# Mutations in an antibody Fv directed at a PPC domain-containing protein

The target was a PPC domain-containing protein from Bilateria.

Target sequence: MAESALKVFPMRLTPGMELRTSLQDFVREKGLKAPFVMTCCGSVTKITLRFAQKPDGGINDIKTFNEHFEITSLVGTFSSELLEGCECHLHITLGRADGSTLSGHLVGDAIIFTTAEVVLGECTDAVFTREFDEATGFDELVVKPRKD

Starting design, with VH and VL each numbered sequentially: VH: EVQLVESGGGLVQPGGSLRLSCAASGFTFRKYAMNWVRQAPGKGLEWVGEIKPRSKKLTTHYAESVKGRFTISRDDSKNSLYLQMNSLKTEDTAVYYCAIVVSDDSDAEYNKLGFDPWGQGTTVTVSS VL: DIVMTQTPLSLSVTPGQPASISCKSSQSLLNEIGKTDLNWVLQKPGQSPQRLIYEVSRRASGVPDRFSGSGSGTDFTLKISRVEAEDVGVYYCMQVLELTTFGQGTKLEIK

All structures and outcomes described here were computed predictions, and none came from an assay.

## Candidate 1: K to D at VH position 31

VH K31, in CDR-H1, formed salt bridges with target E81, E87 and D139. It also lay against target R130 and hydrogen-bonded to its backbone. Next to the running best, at this point the starting design, the aspartate variant was predicted to bind far worse and was discarded.

The variant could not be placed reliably on the target. The likely cause was repulsion, since a negative charge had replaced a positive one amid acidic side chains.

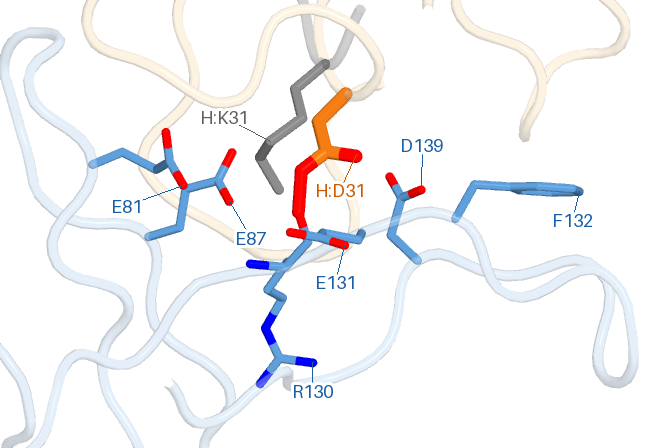
K to D at VH position 31, with the old side chain in gray, the new one in orange, and target residues including E81, E87 and D139 in blue. Here and below, any dashes link polar atoms that lie close in one sampled model; the discussion ignores those that don't recur across predictions.

## Candidate 2: R to E at VH position 30

The adjacent VH R30 rested against target E131 and formed a salt bridge with it. The glutamate variant roughly matched the running best in predicted binding and was not adopted.

VH E30 only grazed target E131 and F132. VH K31 lost its salt bridge to target E81 and VH Y32 its packing with target L82, while VH V102 gained contact with target L83. The pairing with E131 therefore seemed dispensable in this setting.

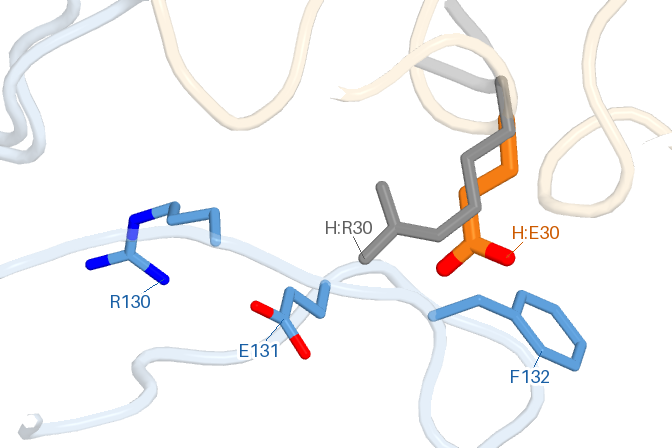
R to E at VH position 30, beside target R130, E131 and F132.

## Candidate 3: I to G at VL position 33

VL I33, in CDR-L1, sat on a largely nonpolar patch formed by target I62, V107 and G108. Relative to the running best, glycine was predicted to disfavor complex formation, and isoleucine was retained.

VL G33 made only faint contact with target T48, V107 and D109, and the salt bridge from VH K31 to target E81 disappeared. Removing the branched side chain probably left the patch uncovered and may also have loosened the loop.

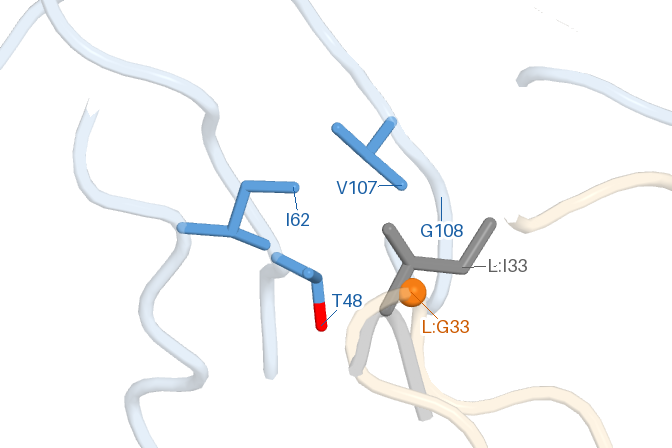
I to G at VL position 33, with target T48, I62, V107 and G108.

## Candidate 4: Y to V at VH position 32 and D to F at VH position 105

VH Y32, in CDR-H1, contacted target L82 and hydrogen-bonded to the backbone of L83. VH D105, in CDR-H3, formed a salt bridge with target R20 and a hydrogen bond with target H105. Carrying both mutations, the binder was essentially unchanged in predicted binding, so the running best stood.

VH V32 had no persistent target contact, whereas VH F105 lay against target R20 and V107. The new packing may have offset the losses, or neither original side chain may have contributed much.

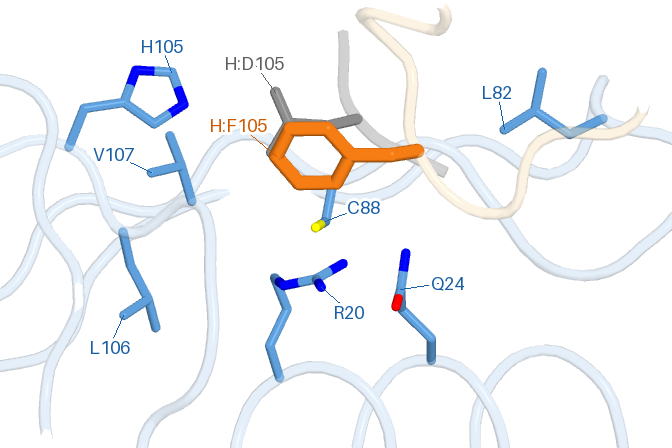
D to F at VH position 105, near target R20, H105 and V107.

## Candidate 5: G to D at VL position 34

VL G34, in CDR-L1, scarcely reached target D109. In the prediction, aspartate appeared to improve binding, and this candidate became the running best.

VL D34 formed a salt bridge with target K46 and packed against T64, although VH K31 no longer packed against target R130. The gain plausibly came from giving a nearly idle position a charge complementary to a nearby lysine.

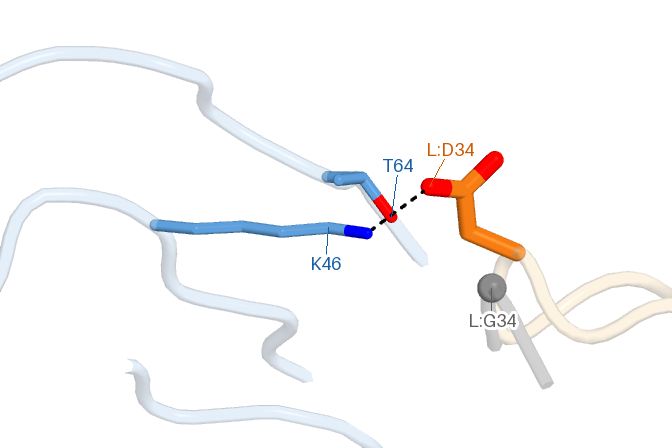
G to D at VL position 34, with target K46 and T64.

## Candidate 6: R to L at VH position 30

In the new running best, VH R30 hydrogen-bonded to the backbone of target R130, contacted E131 and formed a salt bridge with D139. Leucine was expected to make binding weaker and was not kept.

VH L30 merely brushed target F132 and D139. VH K31 lost its bonds to target E81 and R130, and VH Y32 its packing with target L82, although CDR-H3 gained contacts with target L83, C88 and H105. Because glutamate had been tolerated, loss of positive charge was an incomplete explanation. The site may have preferred a polar residue, or arginine may have mattered more with its new partners.

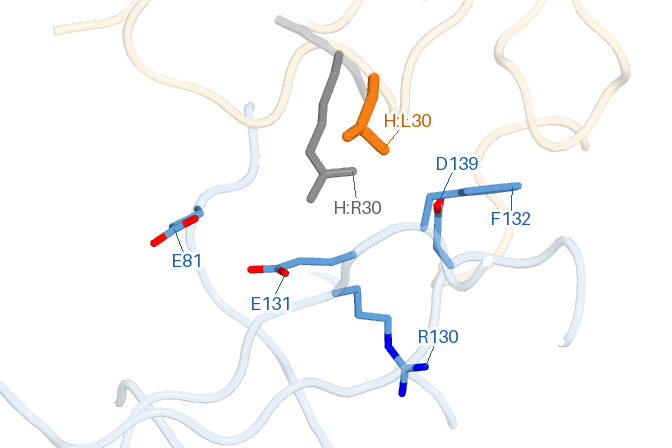
R to L at VH position 30, near target R130, E131, F132 and D139.

## Candidate 7: Y to D at VH position 110

VH Y110, in CDR-H3, lay against target I62 and V107. Next to the running best, the aspartate variant was predicted to bind about equally well, and tyrosine stayed.

VH D110 formed a salt bridge with target R50, and VH S106 gained a hydrogen bond to the backbone of target C88. These polar interactions apparently made up for the lost aromatic packing.

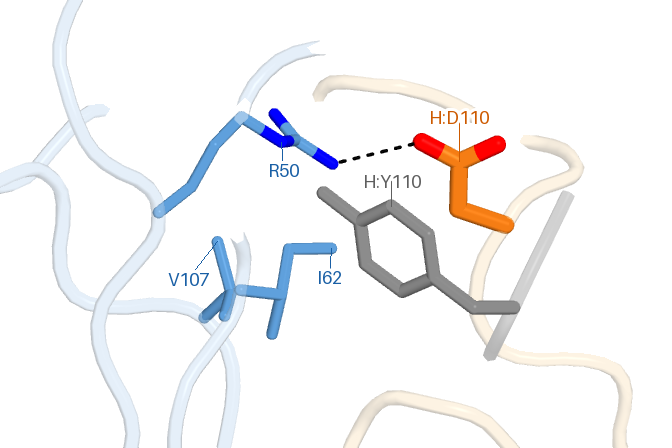
Y to D at VH position 110, with target R50, I62 and V107.

## Candidate 8: I to S at VL position 33 and K to Y at VL position 35

Within CDR-L1, VL I33 covered target T48, V107 and G108, and VL K35 formed a salt bridge with target D109. The double mutant fell far short of the running best in predicted binding and was dropped.

VL S33 only skimmed the patch, while VL Y35 hydrogen-bonded to target R20 and contacted G108. VL R58 took over the pairing with target D109, but VH K31 and Y32 lost their bonds to target E81 and L83, respectively. Reduced nonpolar contact at VL position 33 would agree with the glycine result, although the penalty could not be divided between the mutations.

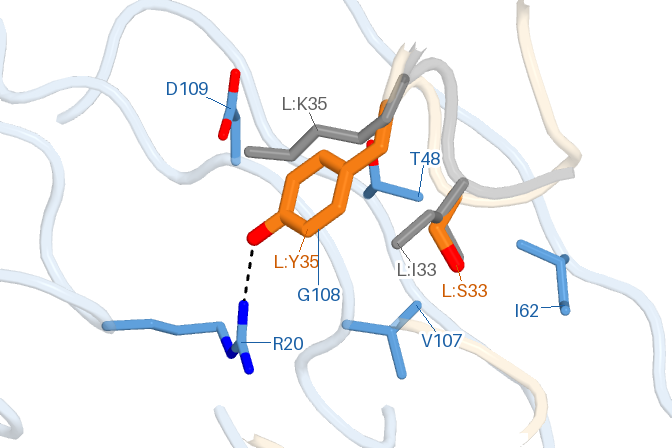
I to S at VL position 33 and K to Y at VL position 35, near target R20, T48, V107, G108 and D109.

## Candidate 9: D to G at VH position 105

In the running best, VH D105 had only marginal contact with target R20, L82 and C88. Relative to that design, glycine was predicted to favor complex formation, and it joined VL D34 in a new running best.

VH G105 was itself only loosely in touch with target Q24, L82, C86 and E87, while VH T28 gained a hydrogen bond to the backbone of target E81. These contacts did not clearly explain the gain. Glycine may have eased the fit of the loop or avoided the cost of burying a poorly paired charge.

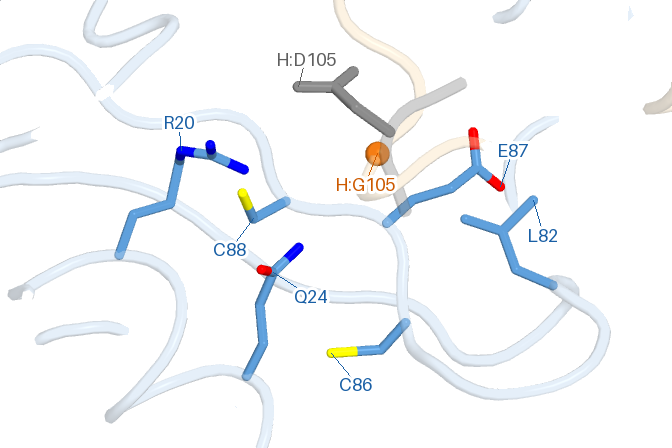
D to G at VH position 105, among target R20, Q24, L82, C86, E87 and C88.

## Candidate 10: R to K at VH position 54

VH R54, in CDR-H2, leaned on target F132 and formed a salt bridge with E134. Lysine appeared to have little effect on computed binding, leaving the running best in place.

VH K54 preserved both interactions. Elsewhere, VH D107 gained contact with target V107, and VH T28 lost its bond to target E81. Either long, positively charged side chain seemed able to serve here.

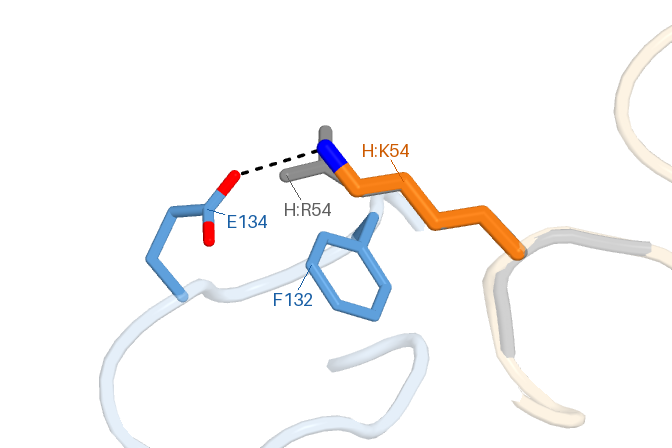
R to K at VH position 54, with target F132 and E134.

## Candidate 11: S to T at VH position 55 and R to K at VL position 58

VH S55, in CDR-H2, lightly touched target F132, G137 and D139, while VL R58, in CDR-L2, had no stable target contact. Together, the mutations were expected to make binding stronger, and both entered the running best.

VH T55 packed against target F132, F138 and D139, whereas VL K58 remained unengaged. VH I100 gained contact with target L83, and VL K35 came near the similarly charged target R20. VH T28 and R30 lost their bonds to target E81, and VH R30 its packing with target E131. Threonine's extra methyl group plausibly fitted the aromatic surface better, but neither mutation was examined alone.

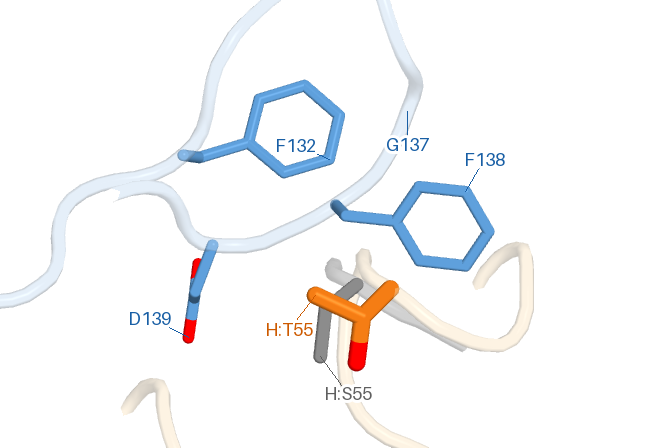
S to T at VH position 55, with target F132, G137, F138 and D139.

## Candidate 12: K to V at VH position 31

VH K31 now lay along target E87, formed salt bridges with E87 and D139, and hydrogen-bonded to the R130 backbone. Carrying valine, the binder was impaired in predicted binding relative to the running best, so lysine was kept.

VH V31 made only glancing contact with target L82, E87 and D139. A backbone hydrogen bond between VH G105 and target C88 was also lost, while VL E32 gained contact with target I62. Valine presumably lacked both the reach and the charge to engage the acidic cluster.

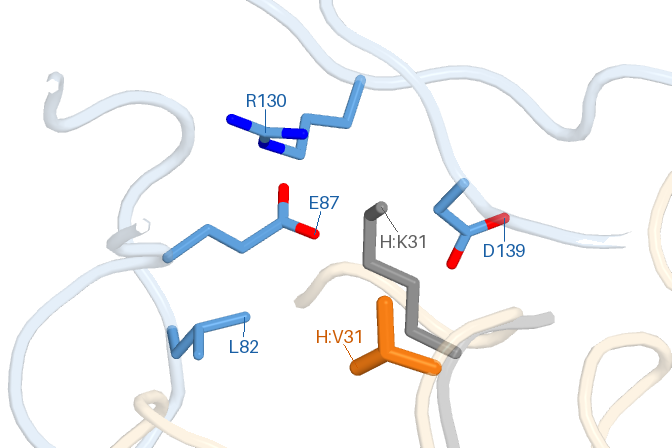
K to V at VH position 31, with target L82, E87, R130 and D139.

## Candidate 13: Y to I at VH position 32 and S to H at VH position 103

VH Y32 rested on target L83 and hydrogen-bonded to its backbone, while VH S103, in CDR-H3, just reached target E84. Next to the running best, the double mutant was predicted to bind worse and was set aside.

VH I32 made no lasting target contact, and VH H103 still only grazed target E84. VH K31 exchanged its salt bridge to target D139 for one to E81 and lost its packing with E87. CDR-H3 gained contacts with target V107 and R50 but lost packing with R20. Removing the tyrosine may have contributed, but the earlier pair containing VH V32 had been tolerated, so the cause remained unresolved.

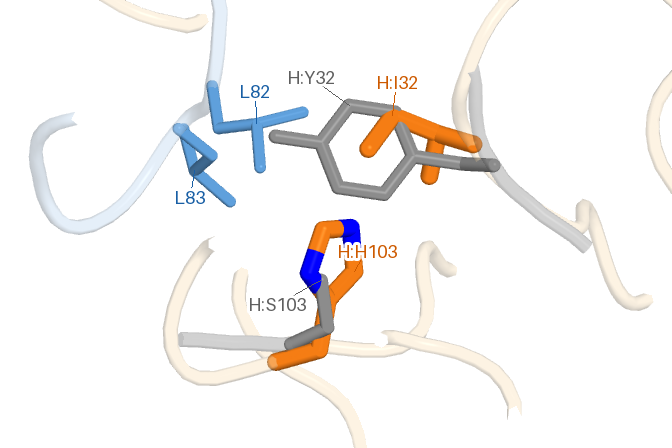
Y to I at VH position 32 and S to H at VH position 103, with target L82 and L83.

## Candidate 14: R to S at VH position 30 and D to Y at VH position 104

VH R30 bonded to the backbone of target R130 and paired with D139. VH D104, in CDR-H3, formed a salt bridge with target R20 and used its backbone to hydrogen-bond to target Q24. This pair of mutations underperformed the running best in predicted binding and was not carried forward.

VH S30 lost steady contact with the target. VH Y104 spread over target T21, Q24, E84 and G85 and hydrogen-bonded to D25. VH S106 and Y110 gained hydrogen bonds, but VH G105 lost its backbone bond to target C88, and VH D107 its salt bridge to target R50. The added contacts probably failed to repay the lost charge pairs, although neither mutation could be blamed individually.

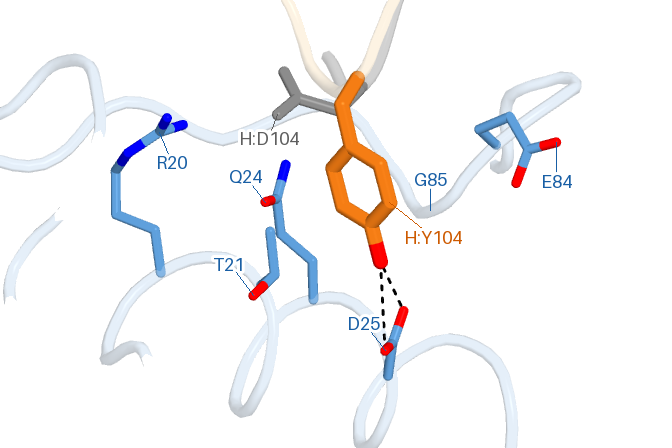
D to Y at VH position 104, among target R20, T21, Q24, D25, E84 and G85.

## Candidate 15: K to H at VH position 31

Histidine replaced the VH lysine that paired with target E87 and D139 and bonded to the R130 backbone. Relative to the running best, the mutation was predicted to disfavor complex formation strongly, and it was rejected.

VH H31 kept the bond to target R130 and both touched and hydrogen-bonded to E81, but formed no salt bridges. VH R30, Y32 and Y110 gained contacts with target E81, L82 and R50, respectively. Being shorter and mostly uncharged near neutral pH, histidine probably could not substitute for lysine. The contacts did not explain why it fared worse than valine.

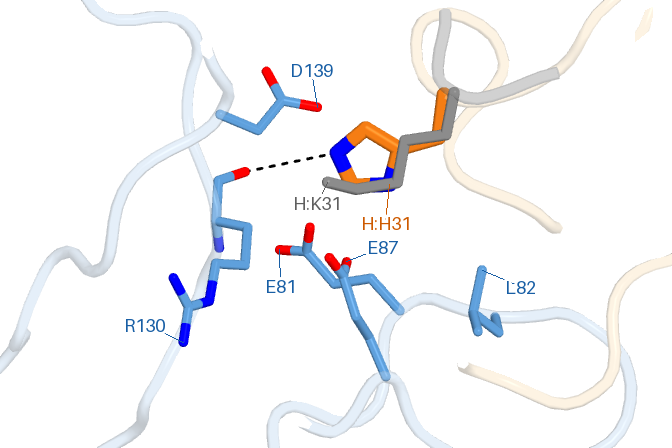
K to H at VH position 31, with target E81, L82, E87, R130 and D139.

## The final design and the preferences of the target

Candidate 11 was the best overall, with a confidently modelled interface and far better predicted binding than the starting design. It carried S to T at position 55 and D to G at position 105 in VH, and G to D at position 34 and R to K at position 58 in VL.

Final design: VH: EVQLVESGGGLVQPGGSLRLSCAASGFTFRKYAMNWVRQAPGKGLEWVGEIKPRTKKLTTHYAESVKGRFTISRDDSKNSLYLQMNSLKTEDTAVYYCAIVVSDGSDAEYNKLGFDPWGQGTTVTVSS VL: DIVMTQTPLSLSVTPGQPASISCKSSQSLLNEIDKTDLNWVLQKPGQSPQRLIYEVSKRASGVPDRFSGSGSGTDFTLKISRVEAEDVGVYYCMQVLELTTFGQGTKLEIK

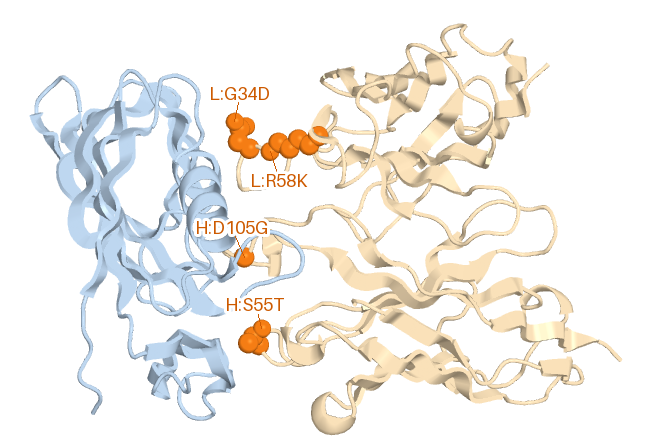
The final complex, with the target in pale blue, the binder in pale orange, and side chains that differ from the start as orange spheres.

The predictions most clearly favored lysine at VH position 31, facing target E87 and D139. In CDR-L1, they favored nonpolar bulk at VL position 33, over target V107 and G108, beside an acidic residue at VL position 34 to pair with target K46. Glycine was preferred to aspartate at VH position 105, and either arginine or lysine suited VH position 54, next to target F132 and E134. Support for VH T55 against the target's phenylalanines came only from paired mutations, as did support for keeping VH Y32, VH D104 and VL K35.

VH position 110 accepted either tyrosine against target I62 or aspartate paired with target R50, and VH position 30 tolerated glutamate in the starting design. The predictions argued against aspartate, valine or histidine at VH position 31, leucine at VH position 30, and removal of the side chain at VL position 33.